# Covering the helical face of an HxlR-type domain: a design review

The binder covers a largely greasy helical surface with a charged, polar patch at one end. The target is an HTH hxlR-type domain-containing protein from Actinomycetota; HxlR-type domains belong to a family of DNA-binding transcription regulators. The binder is a 94-residue minibinder made of four helices.

Target sequence: MLLGTLSAGAAGFAELGRGAHGISDSVLAERLVELQGAGLITRHVAPGPPVTVTYGLSEAGAALVPVLQQLGAWASAHLGERAK
Starting binder sequence: SEEEEEEAEDEELAEKALRLLLRLLAKANDPAAKLLKSVFSDPENKKEMKSKLKKAIKAIKKAKGGSKAAIAAFKEFLEDIIIKFLIKEKKKKR

Folding the sequences together gives this model.
């Protein structure tokens, strides 16, 4: 979950790719565009050298992380292997 | 039958998950959370969301990945749905 990763701090594309096991660069880029379009993350460009791009949580993104984490805890309690 | 009991359980779990989501969105003090609460309070959106939750619950239980896998899968599913509804609502205002 990219929102969860960004709750630990702003990160660049390569950093997000390393943490997002098995996601191709094209899938990661598309997801970041979607999150930005939904207003859940911000994209920041810092002048160089080199020019750097980092992503961080918006206020909306930060507000939704606890919601997603609590539903994740619910899923752990009800949908994990032992729930079977 | 055992299959009918599993279907009813999954439906009940989907209902419980939706009620928890709405409760948590109401607690979040942010305009986007309020928008999502309003969106998911609409009867047609609630029905669609429950159907998607049930499918996600079935898939996660079938995958047998353990608690960490269940947490990751459910959060990813919710993130995706939330993105889609927020983008859709932004387009309605244009």
């Amino acid at each position: 979950m990219l929102l969860g990763t960004l709750s630990a701090g702003a990160a660049g594309f390569a950093e997000l790719g390393r943490g997002a096991h098995g996601i191709s660069d094209s899938v990661l880029a598309e997801r970041l565009v979607e999150l930005q379009g939904a207003g859940l993350i911000t994209r920041h460009v810092a002048p160089g050298p080199p020019v750097t791009v980092t992503y961080g949580l918006s206020e909306a993104g930060a507000a939704l992380v606890p919601v997603l984490q609590q539903l994740g805890a619910w899923a752990s309690a009800h949908l994990g292997e032992r729930a079977k | 039958s055992e299959e009918e009991e599993e279907e009813a359980e999954d439906e009940e779990l989907a209902e419980k998950a939706l009620r928890l989501l709405l409760r948590l969105l109401a607690k979040a003090n942010d305009p986007a959370a309020k928008l999502l609460k309003s969106v998911f309070s609409d009867p047609e959106n609630k029905k669609e969301m429950k159907s998607k939750l049930k499918k996600a619950i079935k898939a996660i239980k079938k995958a047998k990945g353990g608690s960490k896998a269940a947490i990751a899968a459910f959060k990813e599913f919710l993130e995706d749905i939330i993105i889609k509804f927020l983008i859709k609502e932004k387009k309605k205002k244009r």

On the target, Val67, Leu68, Leu71, Trp74 and Leu79 form the greasy stretch. Met1, Leu2, Leu3, Arg31, Glu34, Leu35 and Ala38 form the mixed patch. The binder's helix 1 lies along the first, while its helix 4 reaches both. Nothing here was measured in an experiment: the structures and the effects on binding are all computational predictions.

Each candidate is built from the current lead, meaning the strongest predicted design so far, and is compared with it.

## Glutamate 79 to aspartate

The first substitution is in helix 4 of the starting design. Binder Glu79 packs on target Met1, Leu3 and Leu35, its side chain hydrogen-bonds to the backbone of Leu2 and Leu3, and it forms a salt bridge with Arg31. Aspartate keeps the charge on a shorter side chain.

According to the structural model, glutamate 79 to aspartate greatly decreases binding to the target. The model finds no dependable placement for the new residue, so its contacts cannot be read. Probably the shorter acid cannot serve all these partners at once. The starting design remains the current lead.

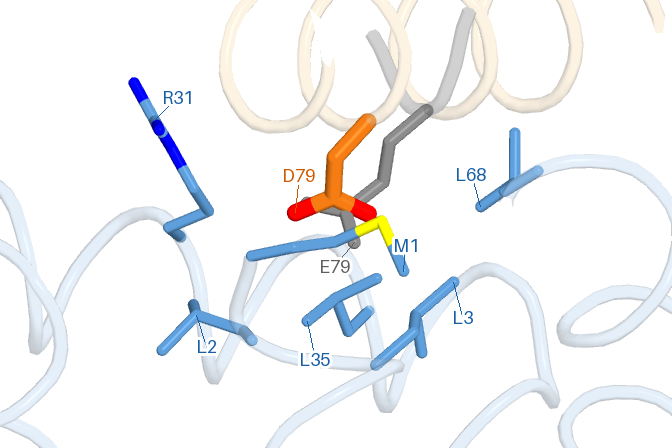
Glutamate 79 to aspartate, with the old side chain in gray, the new one in orange and target residues, including Met1, Leu2, Leu3, Arg31 and Leu35, in blue. The close-ups each come from a single predicted structure, whose polar contacts are dashed; the description keeps to bonds found in a majority of the models.

## Alanine 28 to glutamine, with isoleucine 71 to threonine

Binder Ala28, in a loop, makes only slight contact with target Ala63. Ile71, in helix 4, packs on Gly72 and Ser76.

Scored computationally: alanine 28 to glutamine with isoleucine 71 to threonine. Verdict: a predicted gain. Gln28 packs on Ala63 and Val67, while the Thr71 side chain hydrogen-bonds to the backbone of Gly72 and still packs there. Nearby, binder Gly65 gains a backbone-to-backbone hydrogen bond with target Glu81, and binder Ser67 gains contact with Ser76. The added reach and polarity plausibly help, but the two changes cannot be separated. Both are carried forward in the new current lead.

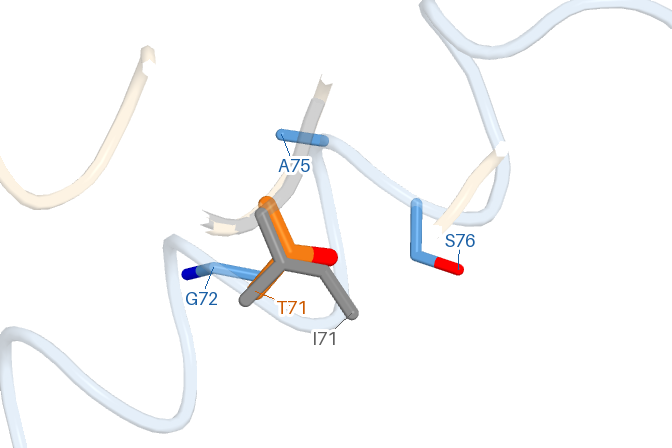
Isoleucine 71 to threonine beside target Gly72, Ala75 and Ser76.

## Lysine 64 to arginine, with isoleucine 87 to phenylalanine

Lys64 sits in a binder loop, lightly touching target Glu81. Ile87, in helix 4, packs on Ala38.

Against the target, the double-substituted form is predicted to perform worse than the current lead. Arg64 now lies near Arg82, a like charge, and Phe87 packs on Gly37 instead of Ala38. Binder Leu25 and Ala32 also lose their contacts with Val67 and Ala60. The like charges may contribute, but the pair does not show which change matters more. The lead is unchanged.

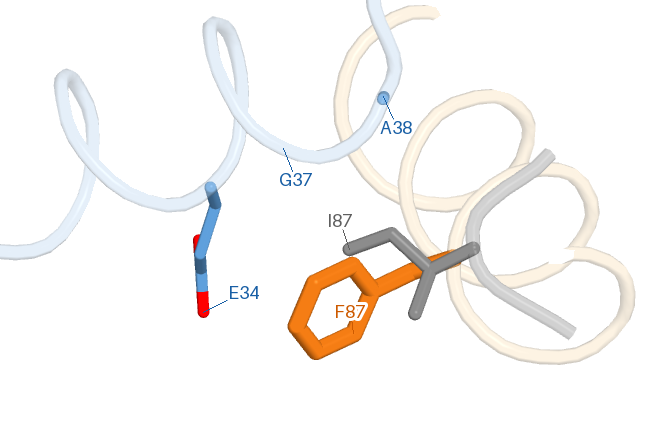
Isoleucine 87 to phenylalanine near target Glu34, Gly37 and Ala38.

## Phenylalanine 74 to aspartate, with leucine 86 to methionine

Both positions are in helix 4. Phe74 packs on target Leu71, Trp74 and Ala75; Leu86 packs on Ala38 and Leu40.

As far as binding the target goes, this pair is predicted to be strongly detrimental. Neither new side chain has a reliably modelled position. A likely contributor is the charge that aspartate brings to a greasy pocket, although the methionine was not tested apart from it. The lead stays as it was.

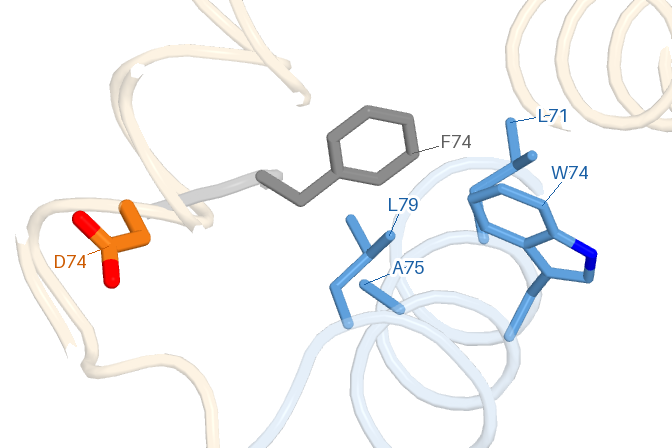
Phenylalanine 74 to aspartate, laid onto the earlier design's pose, beside target Leu71, Trp74, Ala75 and Leu79.

## Leucine 13 to phenylalanine, isoleucine 60 to asparagine and phenylalanine 74 to valine

Leu13, in helix 1, packs on target Trp74 and His78. Ile60, in helix 3, packs on Leu79, and Phe74 holds the contacts just described.

Here's the takeaway for this trio: predicted binding deteriorates sharply. Phe13 gains Ala75 and Leu79, but Asn60 has only slight contact with Leu79, and Val74 keeps Ala75 while losing Leu71 and Trp74. Binder Ile57 and Lys61 also leave Leu79. Smaller or more polar side chains probably cover this greasy area less well, though no single substitution can be blamed. The lead does not change.

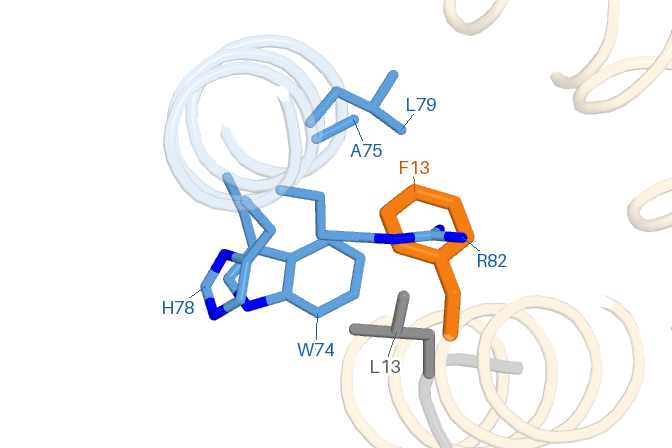
Leucine 13 to phenylalanine among target Trp74, Ala75, His78, Leu79 and Arg82.

## Leucine 21 to arginine, with glutamate 79 to arginine

Leu21, in helix 1, packs on target Leu71. Glu79 retains its packing, its backbone hydrogen bonds and its salt bridge with Arg31.

According to the structural model, the two arginines together greatly decrease binding to the target. Neither can be placed with confidence. A positive charge at 79 would face Arg31 where an acid had paired with it, and one at 21 would meet a greasy surface; either could plausibly hurt. The lead is retained.

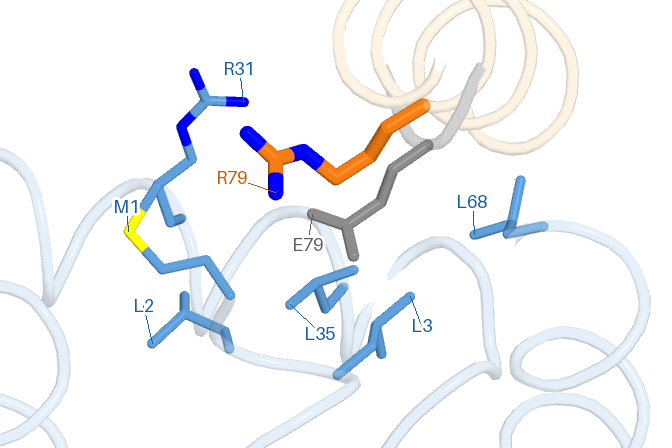
Glutamate 79 to arginine facing target Met1, Leu2, Leu3, Arg31 and Leu35.

## Glutamate 76 to aspartate

This single substitution is one helical turn before Glu79. The Glu76 side chain hydrogen-bonds to the backbone of target Met1 and forms a salt bridge with Arg31.

Scored computationally: glutamate 76 to aspartate. Verdict: neutral, by prediction. Asp76 keeps the Met1 hydrogen bond but loses the salt bridge, and Glu79 loses its own salt bridge with Arg31 too. Retaining the Met1 bond may be enough here. The substitution is not carried forward at this point.

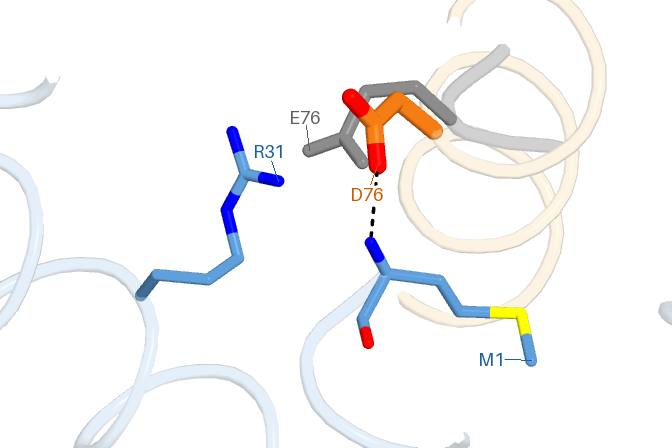
Glutamate 76 to aspartate beside target Met1 and Arg31.

## Leucine 13 to phenylalanine, glycine 65 to leucine and glutamate 76 to phenylalanine

Leu13 packs on target Trp74 and His78, the Gly65 backbone hydrogen-bonds with the backbone of Glu81, and Glu76 holds Met1 and Arg31.

Against the target, the triple-substituted form is predicted to perform worse than the current lead. Phe13 adds Ala75 to its contacts, but Leu65 has no steady contact, and Phe76 packs on Ile23 in place of its polar partners. Losing those polar interactions may outweigh the extra greasy contact, though the three changes remain entangled. The lead stands.

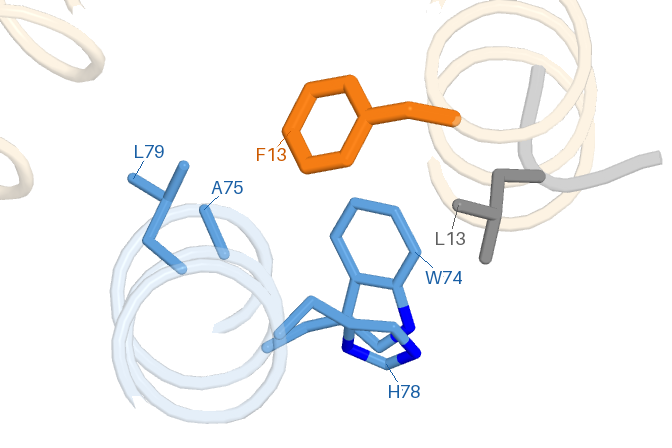
Leucine 13 to phenylalanine near target Trp74, Ala75, His78 and Leu79.

## Isoleucine 83 to threonine

Ile83, in helix 4, packs on target Arg31, Glu34 and Leu35.

As far as binding the target goes, isoleucine 83 to threonine is predicted to be beneficial. Thr83 packs on Glu34, Leu35 and Ala38, giving up Arg31, and Glu79 gains packing on Leu2. Threonine is smaller and partly polar yet keeps a methyl group, which may suit a patch where charged and greasy residues meet. Acting alone, this substitution earns the credit and joins the new current lead.

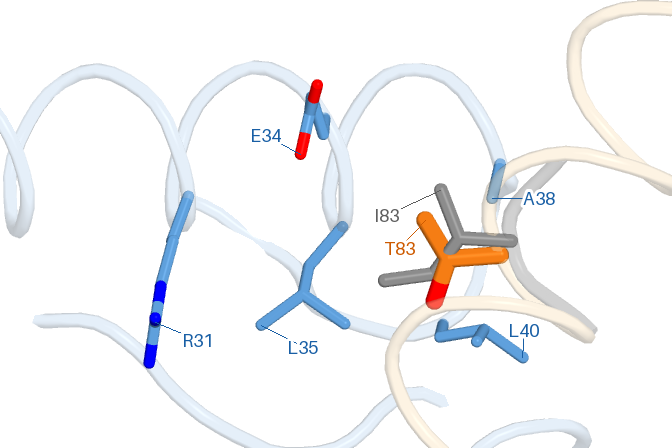
Isoleucine 83 to threonine by target Arg31, Glu34, Leu35, Ala38 and Leu40.

## Glycine 65 to arginine, with threonine 83 to aspartate

The Gly65 backbone still bonds with target Glu81, and Thr83 packs on Glu34, Leu35 and Ala38.

Here's the takeaway for this pair: predicted binding deteriorates sharply. Neither new residue settles into a trustworthy position. Aspartate at 83 would put a negative charge near Glu34, a plausible source of repulsion, but arginine 65 could also contribute. The lead is kept.

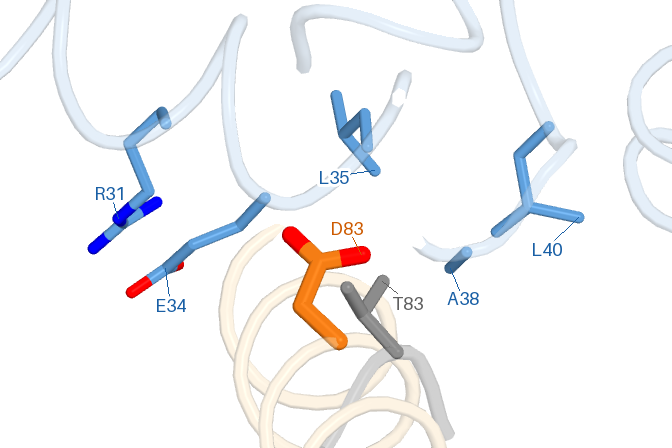
Threonine 83 to aspartate facing target Arg31, Glu34, Leu35, Ala38 and Leu40.

## Isoleucine 57 to tryptophan, threonine 83 to asparagine and lysine 90 to threonine

Ile57, in helix 3, packs on target Leu79. Thr83 keeps its three contacts, and Lys90, near the end of helix 4, packs on Ala38.

According to the structural model, this combination greatly decreases binding to the target. No reliable contacts emerge for the new residues. Asparagine lacks threonine's methyl group, and tryptophan is much bulkier than isoleucine; either might matter, but the trial cannot tell them apart. The lead is unaltered.

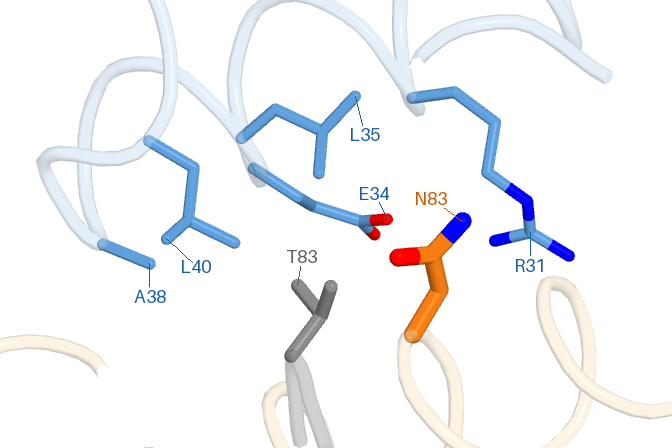
Threonine 83 to asparagine among target Arg31, Glu34, Leu35, Ala38 and Leu40.

## Lysine 16 to methionine, glutamine 28 to phenylalanine and lysine 64 to glutamate

Lys16, in helix 1, grazes target Trp74. Gln28 packs on Val67, and Lys64 grazes Glu81.

Scored computationally: all three substitutions together. Verdict: neutral, by prediction. Met16 packs on Trp74 and His78, and Phe28 on Ala63 and Val67, while Glu64 still only grazes Glu81. The added greasy contact brings no predicted benefit, and the contacts do not explain why. None of the three is adopted.

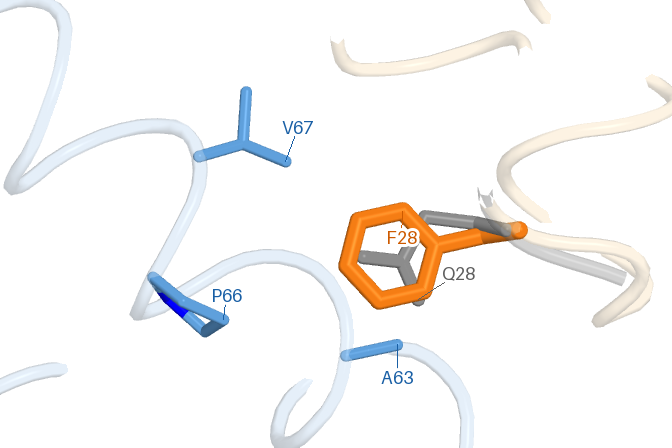
Glutamine 28 to phenylalanine beside target Ala63, Pro66 and Val67.

## Serine 67 to asparagine, glutamate 76 to aspartate and aspartate 80 to valine

All three positions are in helix 4. Ser67 packs on target Ser76, Glu76 holds Met1 and Arg31, and Asp80 sits near Glu34, a like charge.

Against the target, the triple-substituted form is predicted to perform better than the current lead. Asn67 still packs on Ser76, Asp76 keeps its hydrogen bond to the Met1 backbone, and Val80 packs on Arg31. Removing the negative charge near Glu34 is a plausible reason, but the credit belongs to the set. All three are carried forward in the new current lead.

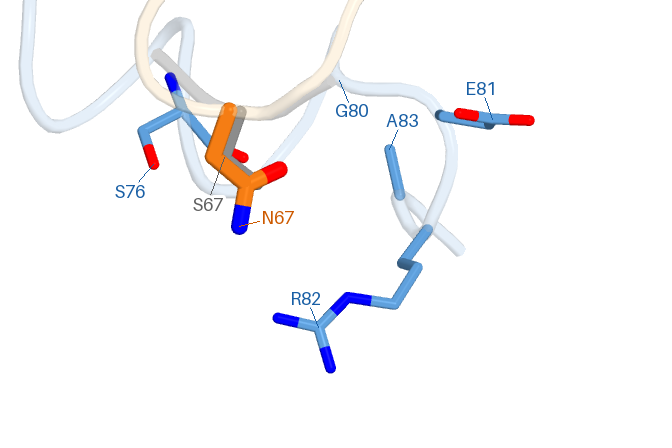
Serine 67 to asparagine near target Ser76, Gly80, Glu81, Arg82 and Ala83.

## Isoleucine 60 to tyrosine, with leucine 86 to isoleucine

Ile60 packs on target Leu79, and Leu86 on Ala38 and Leu40.

As far as binding the target goes, this pair is predicted to be neutral. Tyr60 adds Ala75 to its Leu79 contact, and Ile86 keeps both of its partners. Elsewhere, Leu25 and Gln28 lose Val67, which may offset the gain. The lead remains in place.

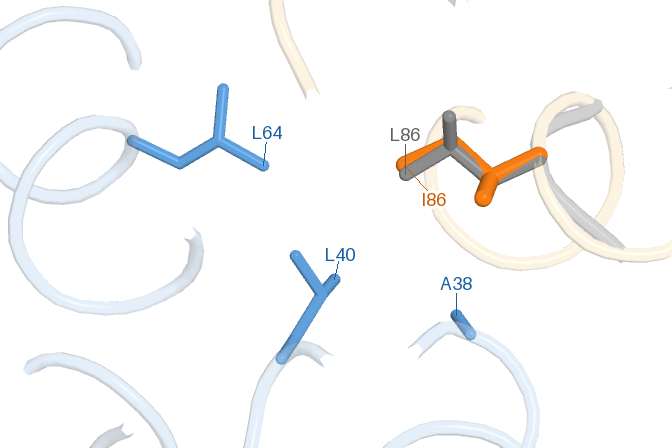
Leucine 86 to isoleucine by target Ala38, Leu40 and Leu64.

## Lysine 16 to glutamine

Lys16 still makes only light contact with target Trp74.

Here's the takeaway for lysine 16 to glutamine: predicted binding holds steady. Gln16 packs on Trp74 more firmly, yet no gain follows. Perhaps this position lies too near the edge for the contact to count. The lead keeps lysine.

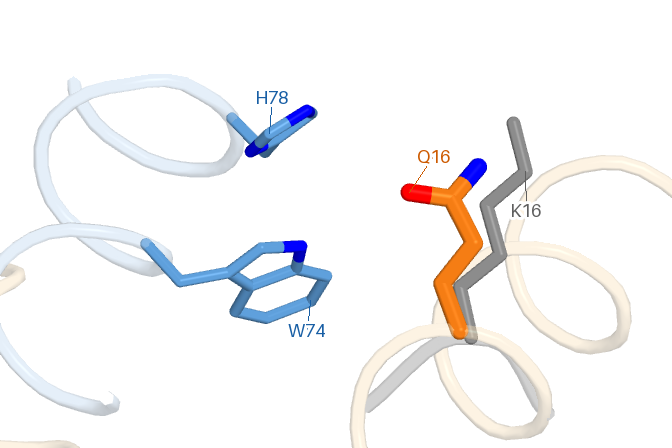
Lysine 16 to glutamine beside target Trp74 and His78.

## Alanine 17 to leucine

Ala17, in helix 1, packs on target Trp74.

According to the structural model, alanine 17 to leucine decreases binding to the target. Leu17 still packs on Trp74, but Leu13 loses His78, Lys61 loses Leu79, and Gly65 loses its backbone bond with Glu81. The larger side chain may disturb a close fit. The lead holds.

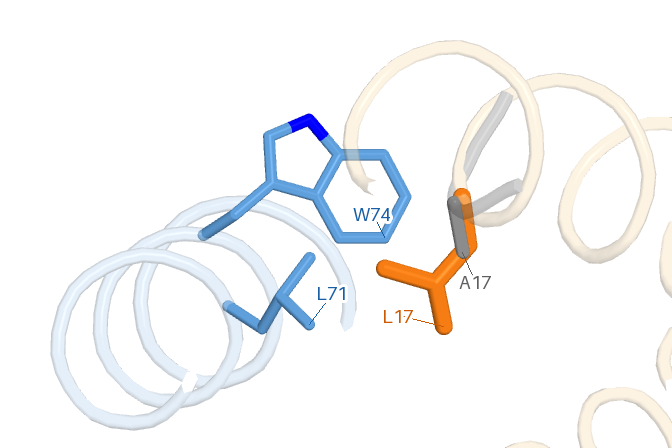
Alanine 17 to leucine against target Leu71 and Trp74.

## Leucine 13 to glutamate, alanine 17 to leucine and isoleucine 60 to tyrosine

Leu13 packs on target Trp74 and His78, Ala17 on Trp74, and Ile60 on Leu79.

Scored computationally: this trio. Verdict: a predicted loss. Glu13 packs on Leu79 but gives up Trp74 and His78, Leu17 reaches Leu71 and Trp74, and Tyr60 covers Ala75 and Leu79. A charge on this greasy face may add to the cost already seen for leucine 17, though the shares are unknown. The lead is unchanged.

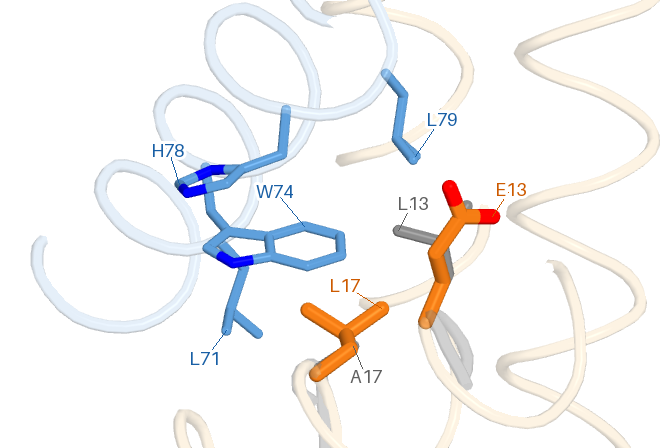
Leucine 13 to glutamate and alanine 17 to leucine near target Leu71, Trp74, His78 and Leu79.

## Alanine 17 to leucine, with alanine 73 to glycine

Ala17 packs on target Trp74; Ala73, in helix 4, has no steady target contact.

Against the target, this double-substituted form is predicted to perform worse than the current lead. Leu17 stays on Trp74 and Gly73 touches nothing steadily, while Leu25 and Gln28 lose Val67. Leucine 17 alone already carried a predicted loss, so glycine's share is unclear. The lead stays put.

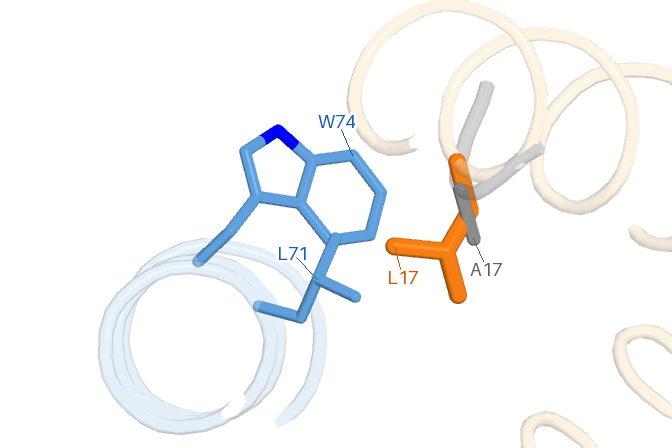
Alanine 17 to leucine, from the pair with alanine 73 to glycine, beside target Leu71 and Trp74.

## The overall best design

The best design is the one that introduced asparagine 67, aspartate 76 and valine 80, on top of glutamine 28, threonine 71 and threonine 83. It is predicted to bind far better than the starting design, and its interface is modelled with confidence.

Final binder sequence: SEEEEEEAEDEELAEKALRLLLRLLAKQNDPAAKLLKSVFSDPENKKEMKSKLKKAIKAIKKAKGGNKAATAAFKDFLEVIITKFLIKEKKKKR

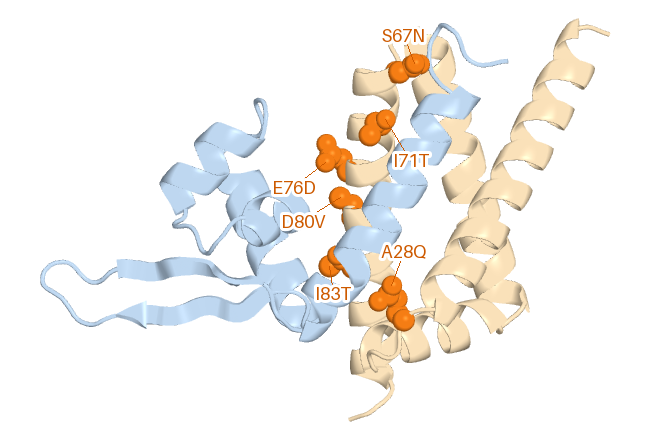
The whole final complex, with the target in pale blue, the binder in pale orange and the side chains that differ from the start as orange spheres.

## What this target wants from a binder

The predictions favor a greasy helical face against target Val67, Leu71, Trp74 and Leu79. Leu13, Phe74 and Ile60 serve it well; tyrosine at 60 looks tolerable, whereas every combination that altered 13 or 74 scored worse. Ala17 should stay small: leucine lost ground alone and in both combinations. Extra contact from position 16 brought no predicted gain.

At the mixed patch, Glu79 deserves protection. Aspartate alone was heavily penalized, and arginine fared as badly in a pair. Position 83 favors threonine over isoleucine; aspartate and asparagine both appeared in much weaker combinations. Position 76 accepts either acid while the Met1 hydrogen bond survives, and phenylalanine there came with a loss. Near Glu34, the predictions favor avoiding added negative charge, with valine 80 part of a winning set.

Polar side chains at 28 and 71 also belong to a favorable pair, and Gly65 is best left alone, since both combinations that replaced it scored worse. Where substitutions traveled together, these lessons are provisional, and testing them singly would be the most useful next step.